# Side-chain replacements in a minibinder against a general stress protein domain

The target was a general stress protein 17M-like domain-containing protein: MKPAVKEFHDDTELMAEVRRQASSGISKHDLYVVSHDDDRTERVAGATDANEPADLNELVGTRYTKKGEELRAIFEEFDFSSDEASDLEEKLDHGKILLLINT

The starting design was a 92-residue minibinder: SFRERVKKEIEEVAKNYGFKLSDEFIDAMIDHLQKYGVRFDIIKNKLLRSIETGEIKTVDQFFEVAKKLKEKYPEVLTDEFLEKLRKLAPNN

Modelled complex:
Amino acid sequence: MKPAVKEFHDDTELMAEVRRQASSGISKHDLYVVSHDDDRTERVAGATDANEPADLNELVGTRYTKKGEELRAIFEEFDFSSDEASDLEEKLDHGKILLLINT
Amino acid sequence: SFRERVKKEIEEVAKNYGFKLSDEFIDAMIDHLQKYGVRFDIIKNKLLRSIETGEIKTVDQFFEVAKKLKEKYPEVLTDEFLEKLRKLAPNN
Repeated sequence: MKPAVKEFHDDTELMAEVRRQASSGISKHDLYVVSHDDDRTERVAGATDANEPADLNELVGTRYTKKGEELRAIFEEFDFSSDEASDLEEKLDHGKILLLINT
Repeated sequence: SFRERVKKEIEEVAKNYGFKLSDEFIDAMIDHLQKYGVRFDIIKNKLLRSIETGEIKTVDQFFEVAKKLKEKYPEVLTDEFLEKLRKLAPNN
């Protein structure tokens, strides 16, 4: 089953949502932060104790030459369709940051 | 390194919640993570959550949860992998 997705432009709003989810009893192991910028993803995930998705280039030796291609592959690993993955990746290209809630 | 980071994560959760895992067990999980990437990472995080919540307190409960996850991820949680993990699991 696909994660629920919440999108934000402001990192502070995403961090507040993570705190709300944790207060409602959602484990931080179910929460994933995704952005187009690896440093942004790492900072926001680290600040909230949420996960960042595993790095496909590090894990499986597959080399993606474009960040958008890697991000679409990551979303498909979360069971999003190819079209859904493309839509989510487009949001990231426009500066959004996403919280995936994978209960 | 990546392997060391993941090993510390698994060991810390196991230690904090009294669930003993051998180095060989953890290495098998990391090897599988390197083979299946994000999909097994998702599974690993669900298993770690289940240890934290108390759903998993014993080896048998670990494999009960893994069997449920296999219904969603049969191509990742193969019988061969789960049998390998069970042979490496402690008999406490």

The binder met the site mainly through helix 3. At one end, its V38 and I42 lay against target F78, and its R39 formed a salt bridge with target E77. Further along, binder N45, L48, R49 and E52 faced a polar patch around target H29, D30 and Y32.

All structures and effects on binding were computed, and none was measured. Each variant was built on and compared with the baseline, the best design up to that point.

## L48→E

In this model, L48→E appeared to leave the binder worse at binding the target. The leucine, on helix 3, had rested against target H29, whereas the glutamate variant could not be placed reliably. A charged group was probably a poor substitute for a nonpolar surface beside that ring.

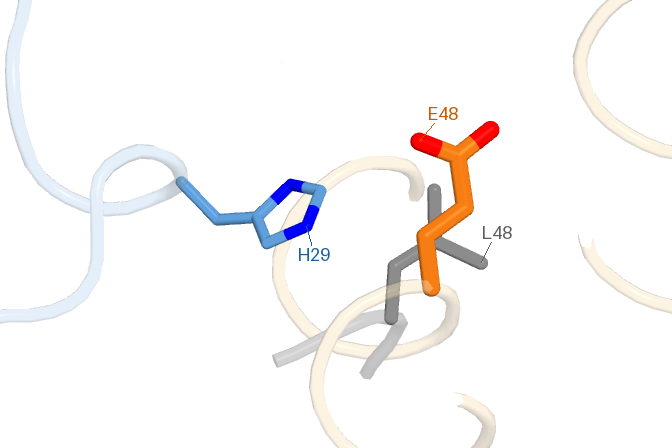
Binder L48→E is shown beside target H29, with the old side chain gray, the new one orange and the target blue. Only one of the repeated predictions is pictured each time, with dashes for its possible hydrogen bonds; only those that persist from model to model count as bonds in the text.

## R39→H/L48→M

Following R39→H/L48→M, the binder was predicted to bind more weakly. These helix 3 positions had engaged target E77 and H29, respectively, and no dependable complex emerged. Histidine, shorter and mostly neutral, may have failed to replace arginine's salt bridge, although methionine could also have contributed.

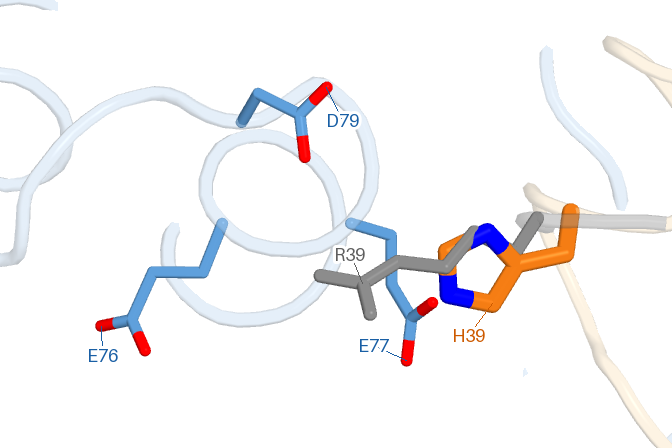
Binder R39→H is shown with target E76, E77 and D79.

## D41→E

The predicted change in binding for D41→E was an increase. On helix 3, aspartate had lain against target A54; glutamate lightly brushed target Y32, N51 and A54, while binder N45 gained a hydrogen bond to target N51. The extra methylene may have let this polar cluster settle better at the same charge. This variant became the baseline.

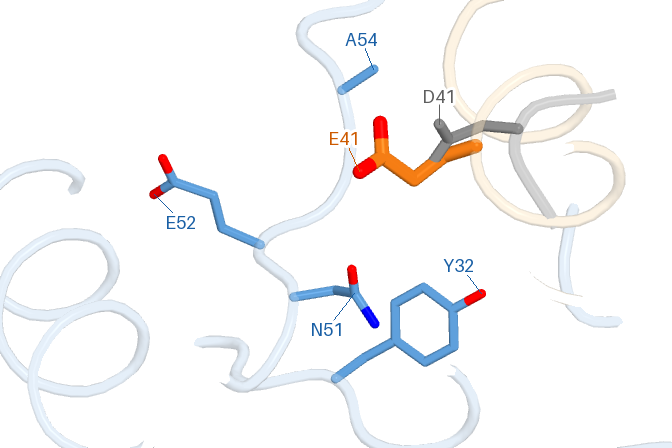
Binder D41→E is shown with target Y32, N51, E52 and A54.

## E52→L/K72→E

E52→L/K72→E appeared to make the modelled binder worse at binding. Leucine on helix 3 still touched target H29 but lost glutamate's hydrogen bonds to target S27 and H29. On helix 4, the charge reversal removed a salt bridge to target D79, and binder V38 also left target I74. Any of these losses could have mattered.

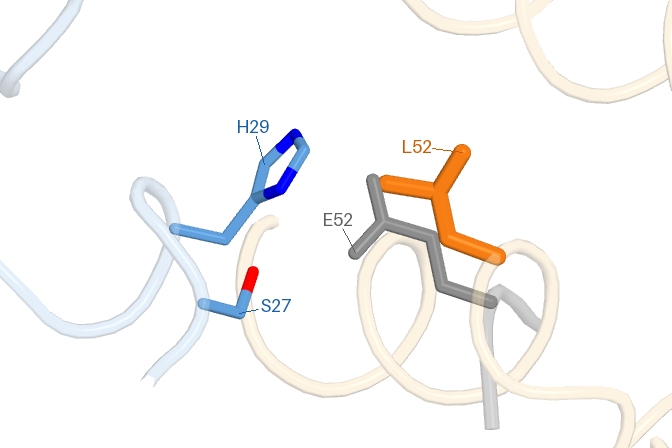
Binder E52→L is shown with target S27 and H29.

## N45→I

After N45→I, predicted binding was far weaker. The asparagine, midway along helix 3, had leaned on target H29 and hydrogen-bonded to target Y32 and N51. Isoleucine's side chain cannot form such bonds, which probably explains why no convincing bound arrangement was found.

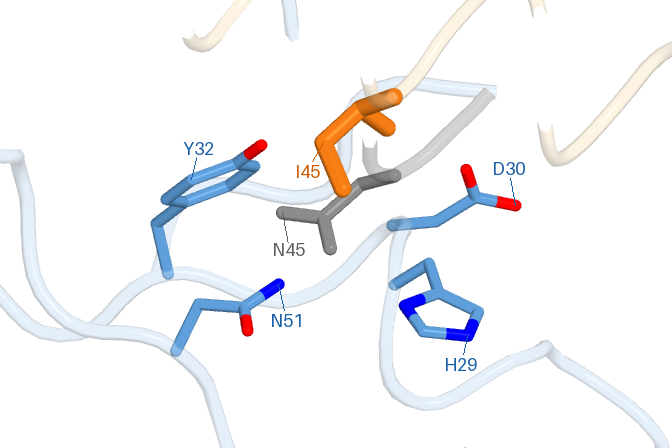
Binder N45→I is shown with target H29, D30, Y32 and N51.

## L48→V/E52→R

For L48→V/E52→R, the computed effect was a large decrease in binding. Both original residues had contacted target H29, with the glutamate hydrogen-bonding to it and to target S27. The variant's placement was uncertain. Valine has less reach and arginine swaps a hydrogen-bond acceptor for a donor, so either could have disrupted this end of helix 3.

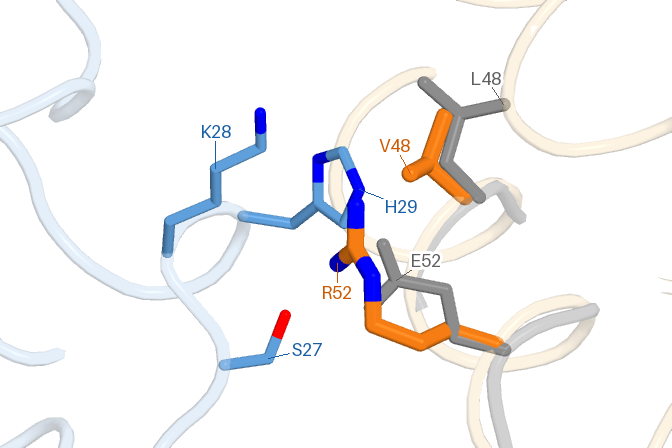
Binder L48→V/E52→R is laid onto the earlier design's pose near target S27, K28 and H29.

## K44→Q

In the model, K44→Q appeared to leave the binder better at binding. The helix 3 lysine had only grazed target N51, and glutamine made no lasting contact, so the benefit was probably indirect. Binder V38 traded target L56 for P53 and A54, and binder E41 settled against target Y32, although binder E52 lost its hydrogen bond to target S27. The replacement joined D41→E in the baseline.

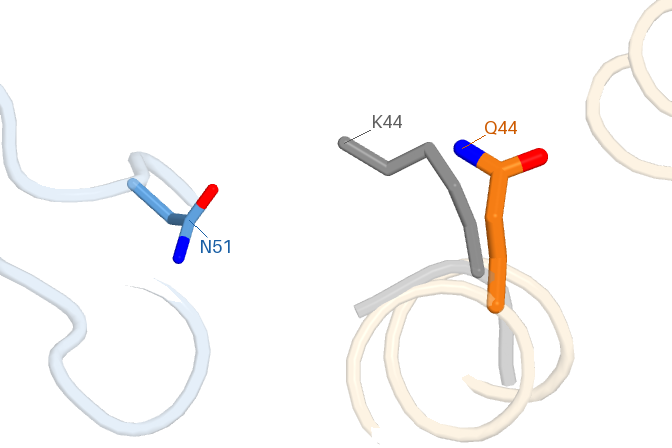
Binder K44→Q is shown with target N51.

## L33→V/K72→R

With L33→V/K72→R, the binder was expected to bind more weakly. Valine on helix 2 skimmed target L59 as leucine had, while arginine kept the salt bridge to target D79 and added contact with target M1. These contacts did not explain the decline.

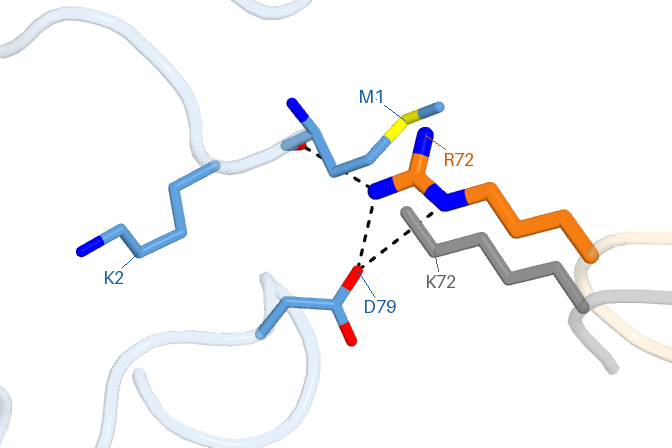
Binder K72→R is shown with target M1, K2 and D79.

## K46→Y

The computed result of K46→Y was a decrease in binding. From helix 3, lysine had just reached N102 and T103 at the target's C-terminus, while tyrosine found no stable partner. The positive charge may have helped there, though such faint contacts were weak evidence.

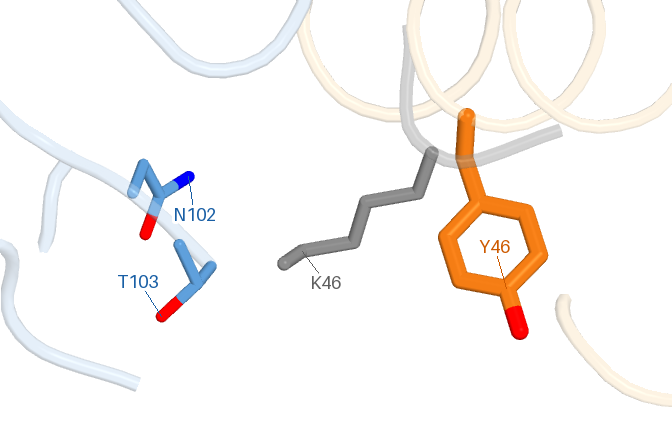
Binder K46→Y is shown with target N102 and T103.

## I42→W

I42→W appeared to leave the binder far worse at binding in this model. Isoleucine had sat against target F78, and with tryptophan no trustworthy complex was obtained. The bulky ring system probably did not fit between helix 3 and the target, despite being hydrophobic.

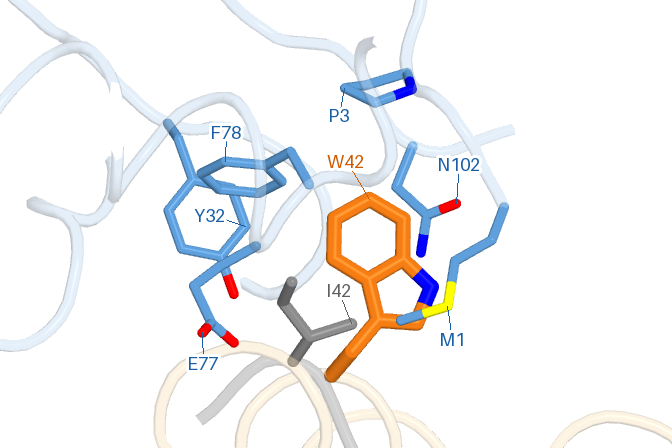
Binder I42→W is shown with target residues including Y32, E77 and F78.

## E41→N/K46→R

Following E41→N/K46→R, modelled binding was weaker. Glutamate had lain against target Y32, P53 and A54 and hydrogen-bonded to the A54 backbone; asparagine instead touched target L56, as binder F2 and L33 now did. Arginine hydrogen-bonded to the backbone of target N102 and T103. The new contacts apparently did not compensate for those lost.

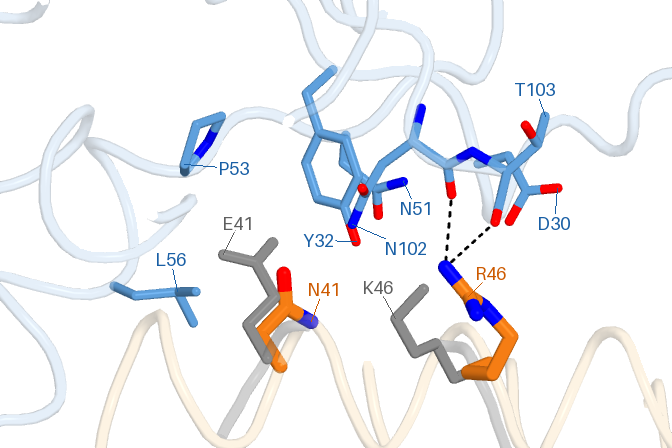
Binder E41→N/K46→R is shown with target residues including Y32, P53, L56, N102 and T103.

## E41→N/I42→V

The predicted change for E41→N/I42→V was a large drop in binding. Asparagine again moved to target L56, and binder V38 lost target P53 and A54. Valine still met target F78, but the steeper decline hinted that it filled the space less well than isoleucine. Neither replacement was tested alone.

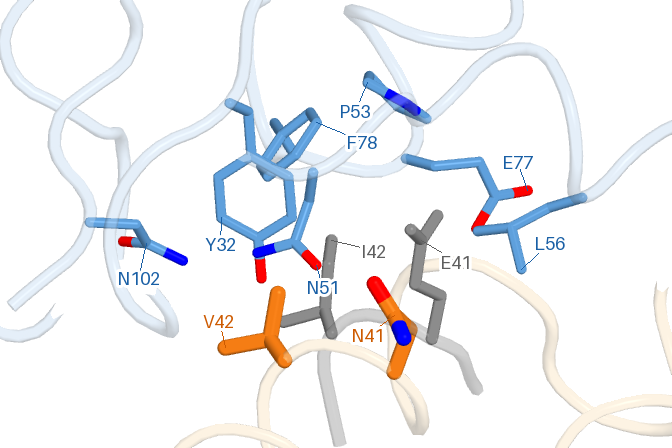
Binder E41→N/I42→V is shown with target residues including Y32, P53, L56 and F78.

## V38→K/L48→K

As modelled, V38→K/L48→K left the binder much worse at binding. Valine had nestled among target P53, A54, I74, E77 and F78, and leucine had covered target H29. The variant had no well-defined position on the target, plausibly because burying a lysine charge at either spot was costly.

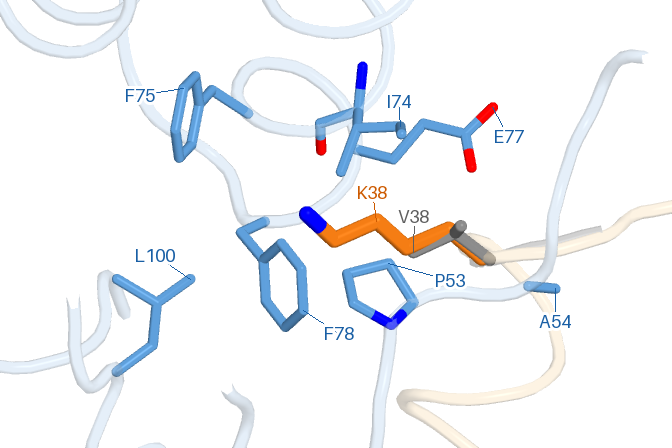
Binder V38→K is laid onto the earlier design's pose near target P53, A54, I74, E77 and F78.

## L48→Y

After L48→Y, the binder was predicted to bind about as strongly as before. Tyrosine preserved the contact with target H29, suggesting that an aromatic face could stand in for leucine. Elsewhere, gains such as a hydrogen bond from binder E52 to target S27 came with lost packing between binder E41 and target Y32. The baseline kept leucine.

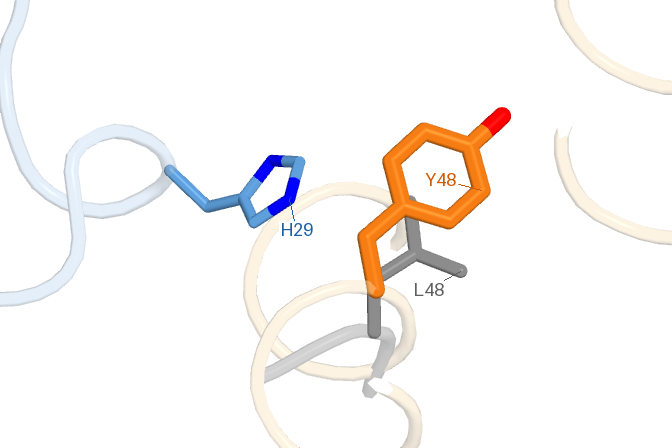
Binder L48→Y is shown with target H29.

## L33→Q/Y73→K

For L33→Q/Y73→K, computed binding decreased. Glutamine gave up leucine's light touch on target L59, while lysine, at a previously unengaged loop position, formed a salt bridge with target E77. The binder shifted, and its V38 left target P53, A54 and F78 for Y64. The displaced packing may have outweighed the new charge pair.

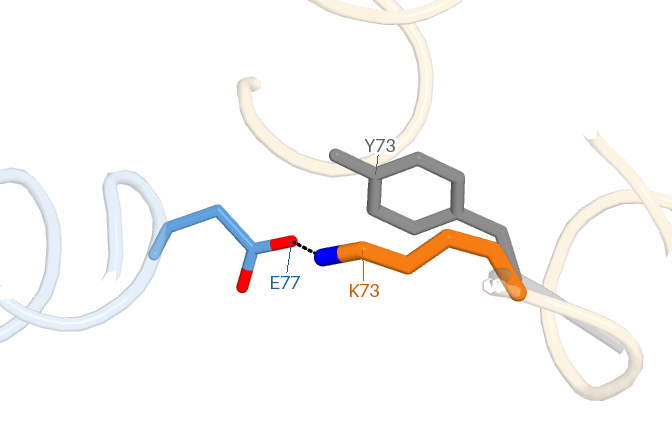
Binder Y73→K is shown with target E77, with the old binder laid onto the new pose.

## E41→Y

In this model, E41→Y appeared to leave the binder no better or worse at binding. Tyrosine retained target Y32 and P53, reached target L56, and hydrogen-bonded to target N51 in place of the A54 backbone. The exchange seemed roughly even, and the baseline kept glutamate.

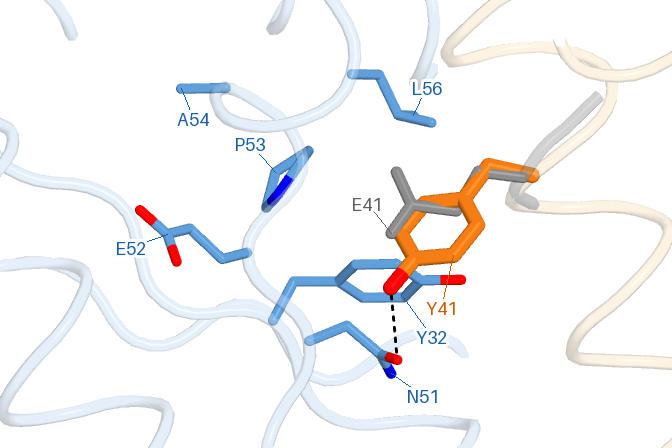
Binder E41→Y is shown with target Y32, N51, E52, P53, A54 and L56.

## R5→K/E9→D

Following R5→K/E9→D, the binder was predicted to bind far more strongly. Neither helix 1 position had held a steady target contact in the baseline. Lysine now brushed target G46 and A50, while aspartate formed a salt bridge with target K28 and a hydrogen bond to target H29. Binder E52 also regained its hydrogen bond to target S27. Additional anchoring at the polar patch was a plausible cause, but the replacements were not tested separately. Both were carried forward.

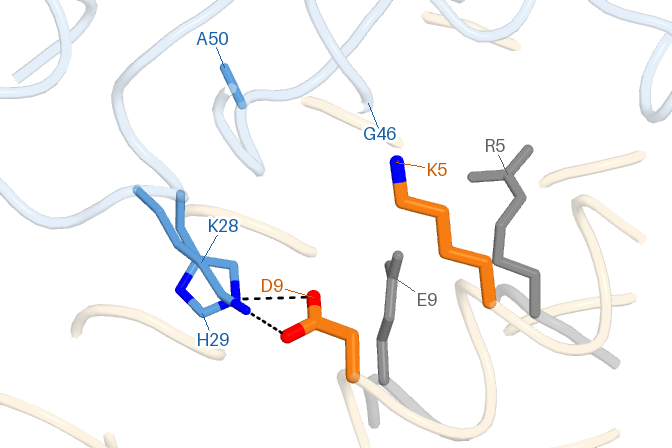
Binder R5→K/E9→D is shown with target K28, H29, G46 and A50.

## R5→K/E9→D/D41→E/K44→Q

The best design combined these replacements, with a confidently modelled interface and far better predicted binding than the start.

Its sequence was: SFREKVKKDIEEVAKNYGFKLSDEFIDAMIDHLQKYGVRFEIIQNKLLRSIETGEIKTVDQFFEVAKKLKEKYPEVLTDEFLEKLRKLAPNN

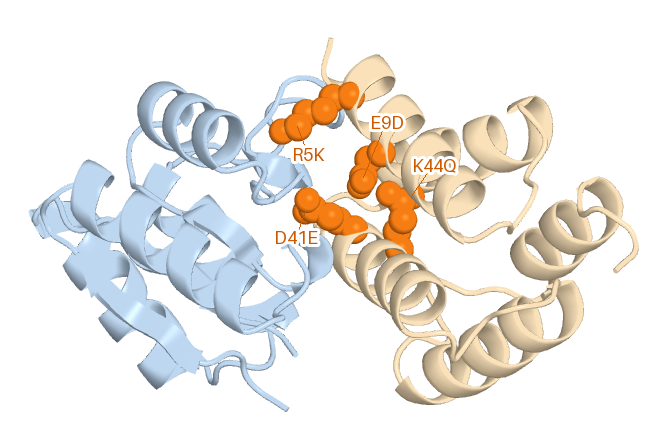
The whole complex is shown with the target pale blue, the binder pale orange and the side chains of R5→K/E9→D/D41→E/K44Q as orange spheres.

## What the target wanted from a binder

The predictions favored an interface carried by helix 3, with compact hydrophobic side chains at binder positions 38 and 42 against target F78. Binder position 41 suited glutamate or tyrosine, apparently for their reach toward target Y32 and P53, and position 44 did better with glutamine than lysine.

Around target H29, they favored hydrogen bonding from binder N45 and E52, leucine or tyrosine at binder position 48, and the K5/D9 pair on helix 1. Positive charges at binder R39 and K72 complemented target E77 and D79.

The predictions argued against tryptophan's bulk at binder position 42, a nonpolar residue at 45, tyrosine at 46 and a charge at 48. They also discouraged, through paired replacements only, lysine at 38, asparagine at 41 and loss of the acid at 52.